Mutating a minibinder against D-beta-hydroxybutyrate dehydrogenase

The surface that this binder covers on D-beta-hydroxybutyrate dehydrogenase, an enzyme from Pseudomonadota, consists of an exposed beta-strand edge, the helices on either side of it and nearby loops. The binder, 87 residues long, lays a strand along that edge and rests its first helix beside it. All structures and outcomes here come from computational prediction, and none has been measured experimentally.

The target sequence: MYKRQKSAYVAAKHALLGLSKVLAKEGAAHNVRSHVVCPGFVRTPLVDKQIPEQAKELGISEEDVVKKVMLGGTVDGVFTTVEDVAETVRFLASFPSAALTGQSFVVSHGWFMQ

The starting binder: MDLLELLLMYGDILGIRQKDGKTQVVIQVPPPYALDDPDMIEVIVYRDEDGKYQVEEESEDNPPNVVAYARVPKDELEELKEAVKQQ

A model of the two together, with the target as the first chain:
Amino acid sequence: MYKRQKSAYVAAKHALLGLSKVLAKEGAAHNVRSHVVCPGFVRTPLVDKQIPEQAKELGISEEDVVKKVMLGGTVDGVFTTVEDVAETVRFLASFPSAALTGQSFVVSHGWFMQ
Amino acid sequence: MDLLELLLMYGDILGIRQKDGKTQVVIQVPPPYALDDPDMIEVIVYRDEDGKYQVEEESEDNPPNVVAYARVPKDELEELKEAVKQQ
């Protein structure tokens, strides 16, 4: 079973945001726009596999993994859906100008606020 | 929308490219947190000669019409390939 360290993940995410901004600046001359969409927890098979593993690792119930670890930072206790993320991506992709480029968009029920 | 939602259900999106003639939009959708994940593999999505979506492992010899890059669990790849064919 492969595991990632949380600090390495956070560093990689920050690097990705920086890379996207550079791509937006350098790509503008070639009619390229660039964005990052940052979802919160989305209820997917991958997340479902994590719940019992995190419960065992943290010594808490699976219900508490969902309520406290995954959704505890949300304003309403609700998972982000794949539809929420897809709609955000479609909006960004179809925007008709470079007035919107180089940005990050958090789709998390308020788990993160920029 | 179906390809984008499938990719989000099975894994991480490393990049989606949308072209409008001369304009390209690159959108990345990283995972929200460090997850304990199974063995992951990088894949590409492209349109074949019949206009159908295909999923293959990323390689040095990718076709030129790649529309998406993703990372998926190795044991989910065949299911994703079948799901994408229905798009």

At the start, the binder's Gln24, Val26 and Gln28 form backbone hydrogen bonds with the target's Asn31, Arg33, His35 and Val37. Each mutant is made from, and compared with, the best design so far, called the current lead.

The first mutant has glutamine in place of Met9, isoleucine in place of Thr23 and leucine in place of Gln28. It underperforms in silico. In the lead, helix residue Met9 lies against the target's Val82, while on the strand Thr23 grazes the target's Asn31 and Gln28 meets its Leu16. The mutant has no reliable pose, so the mutation responsible cannot be identified.

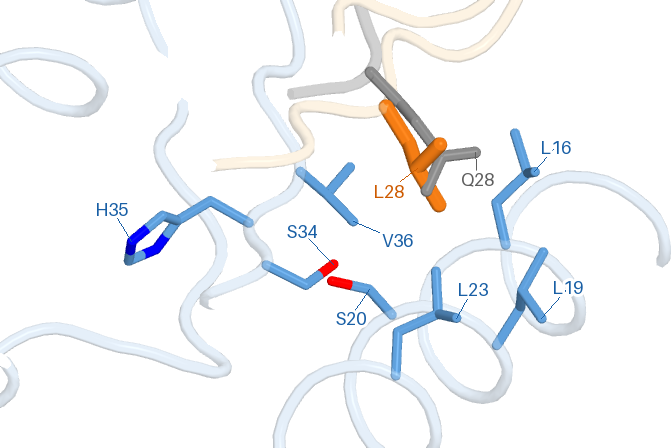
Leucine in place of Gln28 near the target's Leu16, Ser20 and His35, with the old side chain gray, the new one orange and target residues blue. Here and below, any dashes link polar atoms that lie close in one sampled model; the description keeps to bonds found in a majority of the models.

Next come isoleucine in place of Met9, lysine in place of Gln28 and leucine in place of Ala34, a combination computed to be unfavorable. Loop residue Ala34 only brushes the target's Gln5, Lys6 and Tyr9. Again no dependable pose emerges. A charge beside the target's Leu16 could be costly, but so could either change of shape.

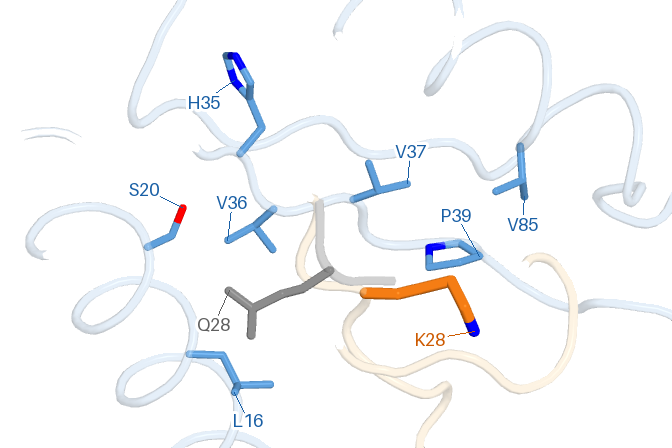
Lysine in place of Gln28, with the target's Leu16, His35 and Val37.

With valine in place of Pro73, in the fifth strand, the binder underperforms in silico. The proline barely reaches the target's Leu46, the valine has no consistent partner, and the binder sits differently. So small a contact does not explain the result.

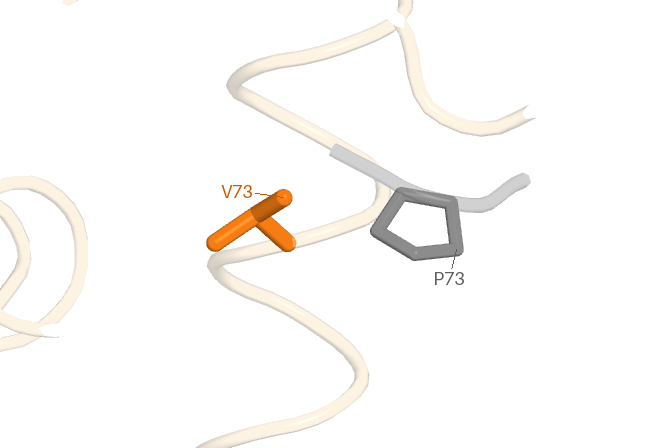
Valine in place of Pro73, with the old binder overlaid on the new pose and no target residue close enough to draw.

Glutamine in place of Met1, aspartate in place of Glu5 and methionine in place of Pro32 are together computed to be unfavorable. Gln1 gains a contact with the target's Arg90. The shorter Asp5, however, loses its packing on the target's Val82 and Glu83 while staying near the latter's negative charge, and the binder's Met9 also leaves Val82. Met32 touches the target's Val42, giving up Gly40 and a backbone hydrogen bond to Tyr9. These losses may outweigh the gains.

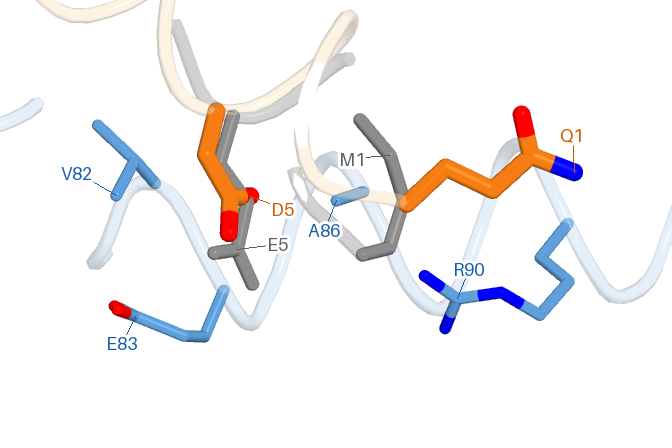
Aspartate in place of Glu5 and glutamine in place of Met1, with the target's Val82, Glu83 and Arg90.

Arginine in place of Gln18, in the first strand, is computed to be neutral. Both side chains rest on the target's Ala93, and a new salt bridge from the binder's Glu5 to the target's Arg90 brings no evident benefit. The starting design remains the lead.

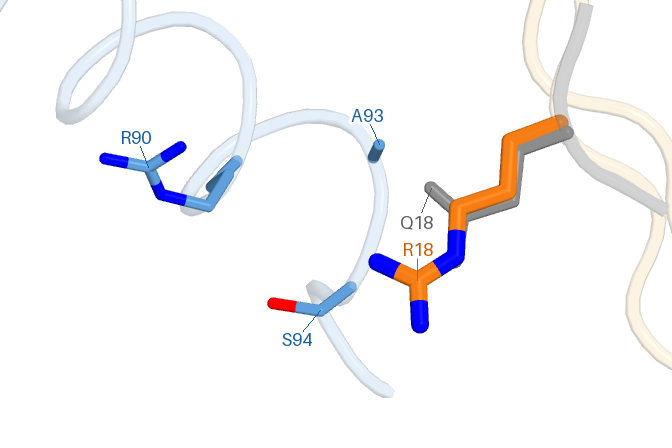
Arginine in place of Gln18, with the target's Arg90, Ala93 and Ser94.

A mutant with serine in place of Glu5, asparagine in place of Ile16 and methionine in place of Gln28 underperforms badly in silico, and cannot be placed with confidence. Ile16, in the first strand, only skims the target's Val89, so a polar residue there might disturb the binder's own fold. All three mutants altering Gln28 have lacked a reliable pose, but none tests that position alone.

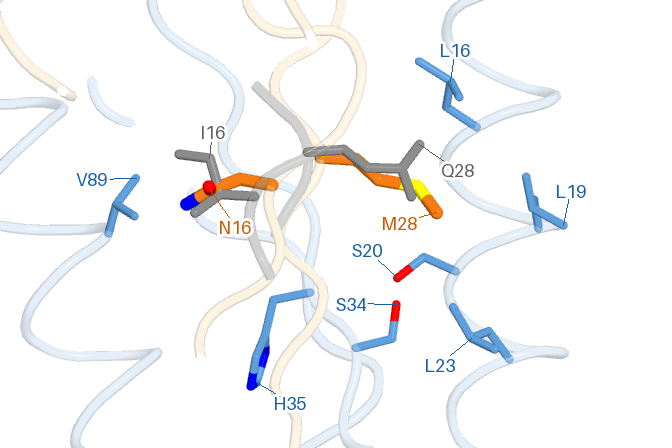
Methionine in place of Gln28 and asparagine in place of Ile16, with the target's Leu16, His35 and Val89.

Isoleucine in place of Tyr33 is computed to be favorable. This loop position packs against the target's Phe41 before and after. Nearby, the binder's Asp37 gains a salt bridge with the target's Lys49, and its Met40 meets the target's Leu46. A smaller hydrophobic side chain may let the loop settle more closely. This mutant becomes the current lead.

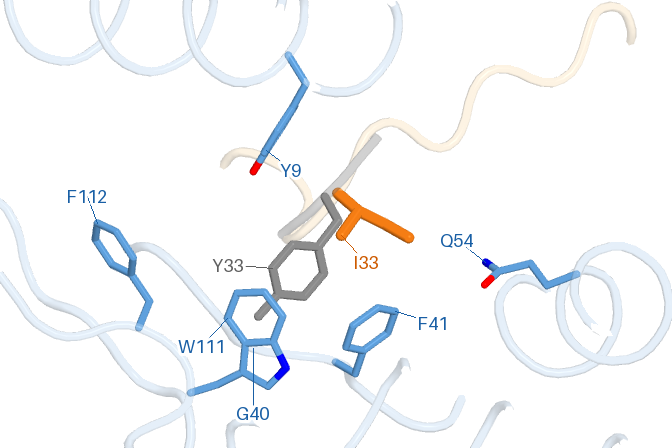
Isoleucine in place of Tyr33, with the target's Tyr9, Phe41 and Phe112.

With isoleucine in place of Val25, on the pairing strand, the design underperforms in silico. Valine packs against the target's Arg33 and Ala93, whereas isoleucine only grazes Arg33, Ser34 and His35. The binder's Gln18 also loses Ala93, and the Asp37 salt bridge disappears. The extra carbon appears to fit poorly in this setting.

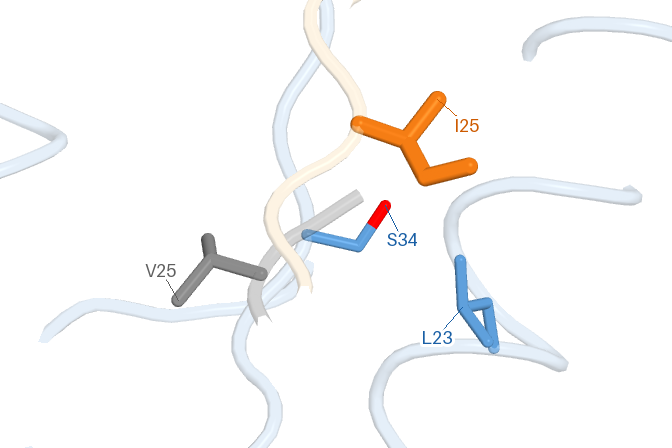
Isoleucine in place of Val25 near the target's Leu23 and Ser34, with the old binder overlaid on the new pose.

The next mutant combines alanine in place of Leu6, leucine in place of Gln24 and isoleucine in place of Val25. It outperforms the lead by a wide margin in silico. Helix position 6 has no regular target contact in either form, but the strand pairing slips by one residue. Leu24 gives up the glutamine's backbone bonds and packs on the target's Arg33, His35, Leu92 and Ala93. Ile25 now hydrogen-bonds through its backbone to Arg33 and His35, and its side chain meets the target's Leu23, Val32 and Ser34. The binder's helix moves too, bringing Tyr10 onto the target's Pro45.

Side chains alternate between the faces of a strand, so this slip gives each new surroundings. That may be why Ile25, unfavorable alone, suits this combination, although the contributions of Leu24 and Ala6 cannot be separated. All three mutations are carried forward in the new lead.

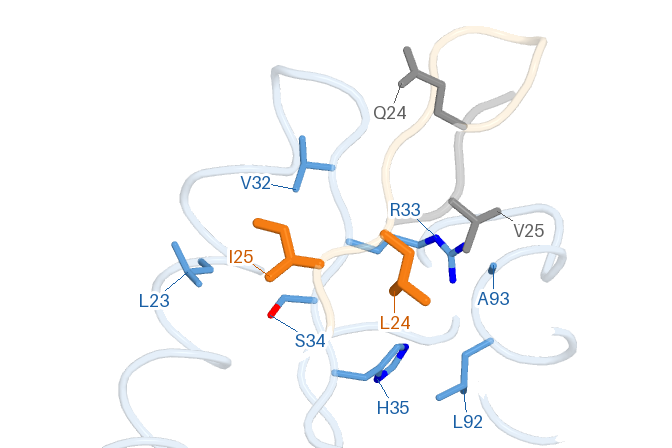
Isoleucine in place of Val25 and leucine in place of Gln24, with the target's Leu23, Arg33, His35 and Leu92 and the old binder overlaid on the new pose.

Phenylalanine in place of Ile33, asparagine in place of Asp50 and glutamate in place of Asp75 are computed to be unfavorable as a set. Loop position 50 stays off the interface, and position 75, in the second helix, keeps its salt bridge with the target's Lys49. Phe33 retains the target's Phe41 but loses Tyr2, which the isoleucine now reaches, and several binder strand contacts lapse. This agrees with a preference for isoleucine over a ring, without isolating it.

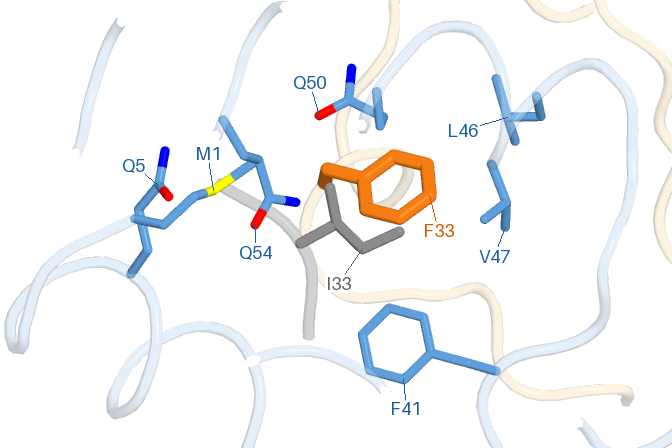
Phenylalanine in place of Ile33, with the target's Gln5, Phe41 and Leu46.

Putting alanine in place of Val29 is computed to be strongly unfavorable. At the end of the pairing strand, valine nestles among the target's Tyr9, Lys13, Leu16 and Cys38. Alanine keeps the backbone bond to the target's Val37 but packs only on Cys38. Removing two methyl groups probably leaves a gap that backbone pairing cannot make up for.

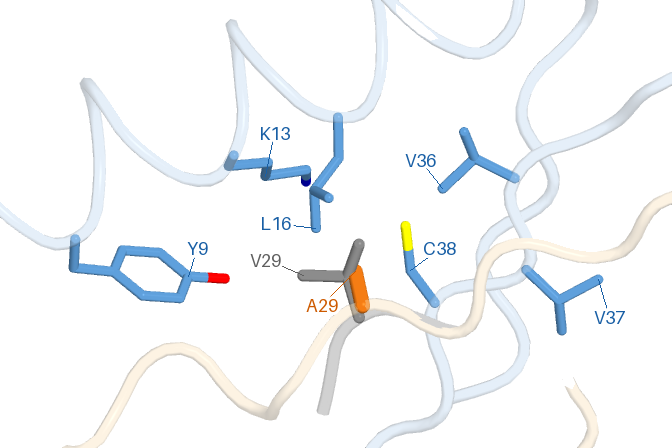
Alanine in place of Val29, with the target's Tyr9, Lys13, Leu16 and Cys38.

Tryptophan in place of Thr23 markedly underperforms in silico. Both residues make backbone bonds to the target's Asn31 and Arg33, and the ring adds no packing. The binder's helix gains contacts with the target's Ala86 and Val89, but Leu8 loses Val82, and Met9 and Tyr10 lose Pro45. The bulk may be nudging the whole binder, though the local contacts do not show how.

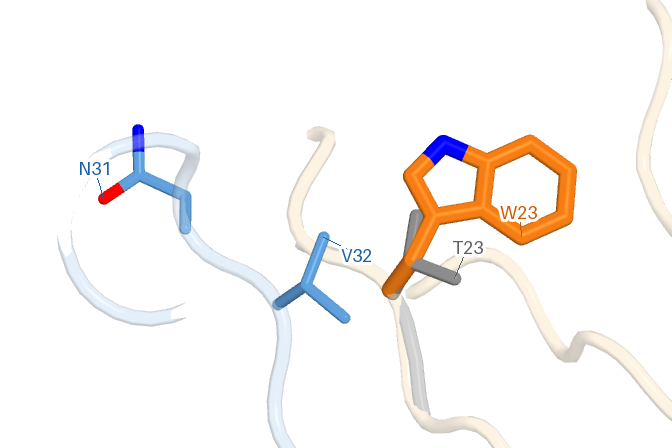
Tryptophan in place of Thr23, with the target's Asn31 and Val32.

Another mutant carries phenylalanine in place of Tyr10, glutamate in place of Lys22 and glycine in place of Ser59. It is computed to be highly unfavorable, and no trustworthy pose is found. In the lead, Tyr10 touches the target's Pro45, and loop residue Ser59 has no steady partner. Strand residue Lys22 lies on the target's Asn31 and hydrogen-bonds to the backbone of its Pro96. Glutamate cannot donate that bond, which is one possible cause.

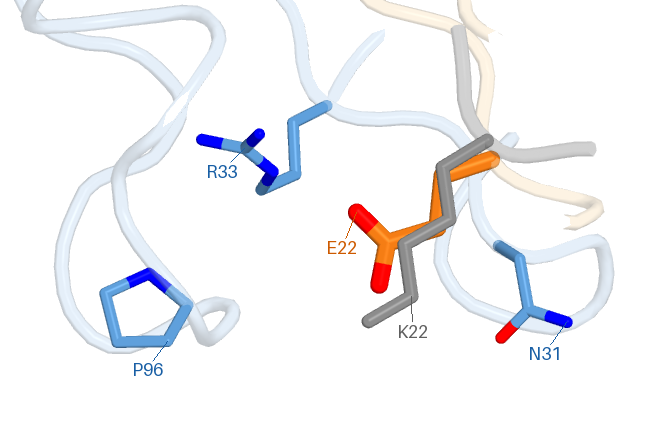
Glutamate in place of Lys22, with the target's Asn31, Arg33 and Pro96.

With glutamate in place of Met9, the binder underperforms severely in silico. Methionine reaches from the helix to the target's Thr44, Pro45 and Val82, while the mutant has no credible pose. A charge is probably hard to bury against this largely nonpolar patch.

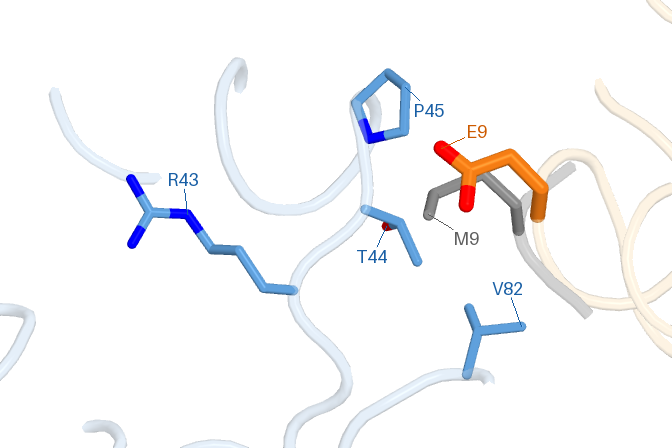
Glutamate in place of Met9, with the target's Thr44, Pro45 and Val82.

Glutamate in place of Ile25 performs about as well as the lead in silico. The isoleucine's backbone pairing and its packing on the target's Leu23, Val32 and Ser34 are lost. Glutamate instead lies against Arg33 and Ala93, forming a salt bridge with Arg33 and a hydrogen bond with His35. These polar partners seem to compensate, but the lead is unchanged.

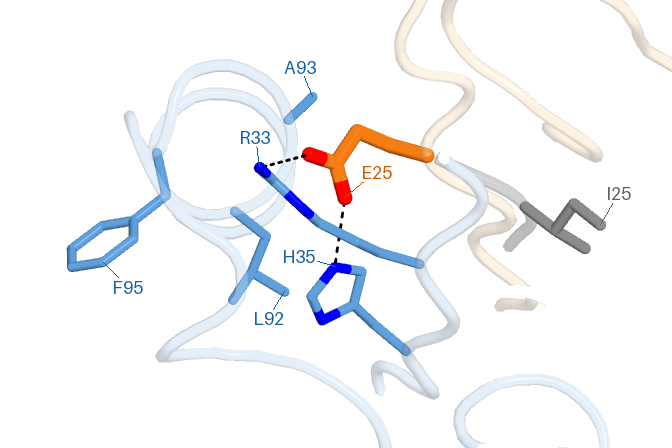
Glutamate in place of Ile25 near the target's Arg33, His35 and Ala93, with the old binder overlaid on the new pose.

Serine in place of Leu8 is computed to be very unfavorable. From the binder's helix, leucine covers the target's Val82, Val85 and Ala86. With serine no firm pose is predicted, presumably because a small polar side chain cannot cover this hydrophobic surface.

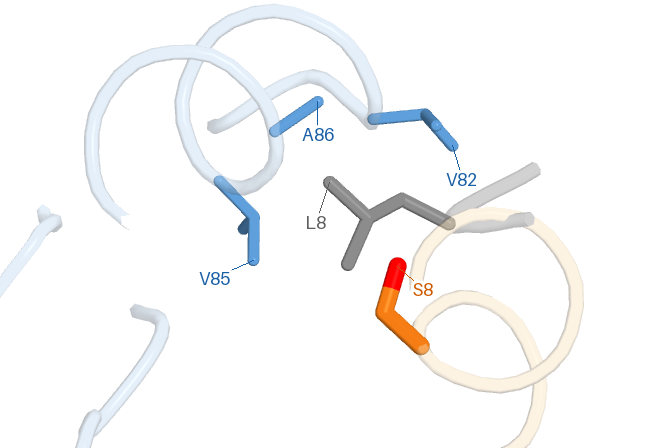
Serine in place of Leu8, with the target's Val82, Val85 and Ala86.

The best design overall has alanine in place of Leu6, leucine in place of Gln24, isoleucine in place of Val25 and isoleucine in place of Tyr33. It far outperforms the starting binder in silico, and its interface is predicted with confidence.

The final sequence: MDLLEALLMYGDILGIRQKDGKTLIVIQVPPPIALDDPDMIEVIVYRDEDGKYQVEEESEDNPPNVVAYARVPKDELEELKEAVKQQ

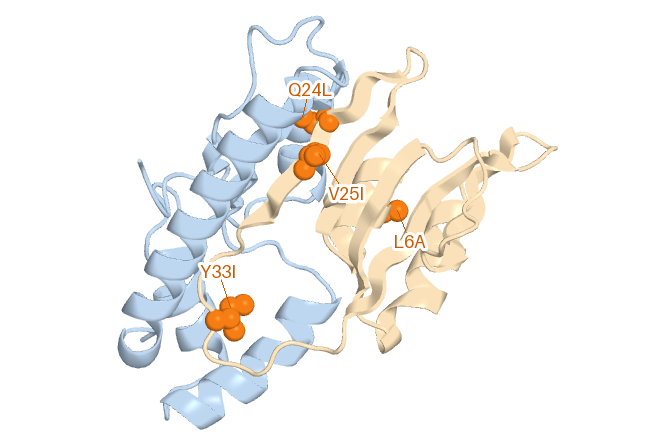
The final complex, with the target pale blue, the binder pale orange and the side chains that differ from the start as orange spheres.

Against this target, the predictions favor a strand whose positions 23, 25 and 27 pair with the exposed edge from the target's Asn31 to Val37, supported by hydrophobic side chains. On the binder, that means leucine at 24 together with isoleucine at 25, and valine at 29 to fill the space by the target's Tyr9 and Leu16. Glutamate is tolerated at 25, where it can reach the target's Arg33. They also favor leucine at 8 and methionine at 9 over the target's Val82 patch, and isoleucine at 33 against its Phe41.

The changes to avoid, as modelled, are a small polar residue at 8, a negative charge at 9, a bulky ring at 23, a shortened side chain at 29, and isoleucine at 25 without its accompanying mutations.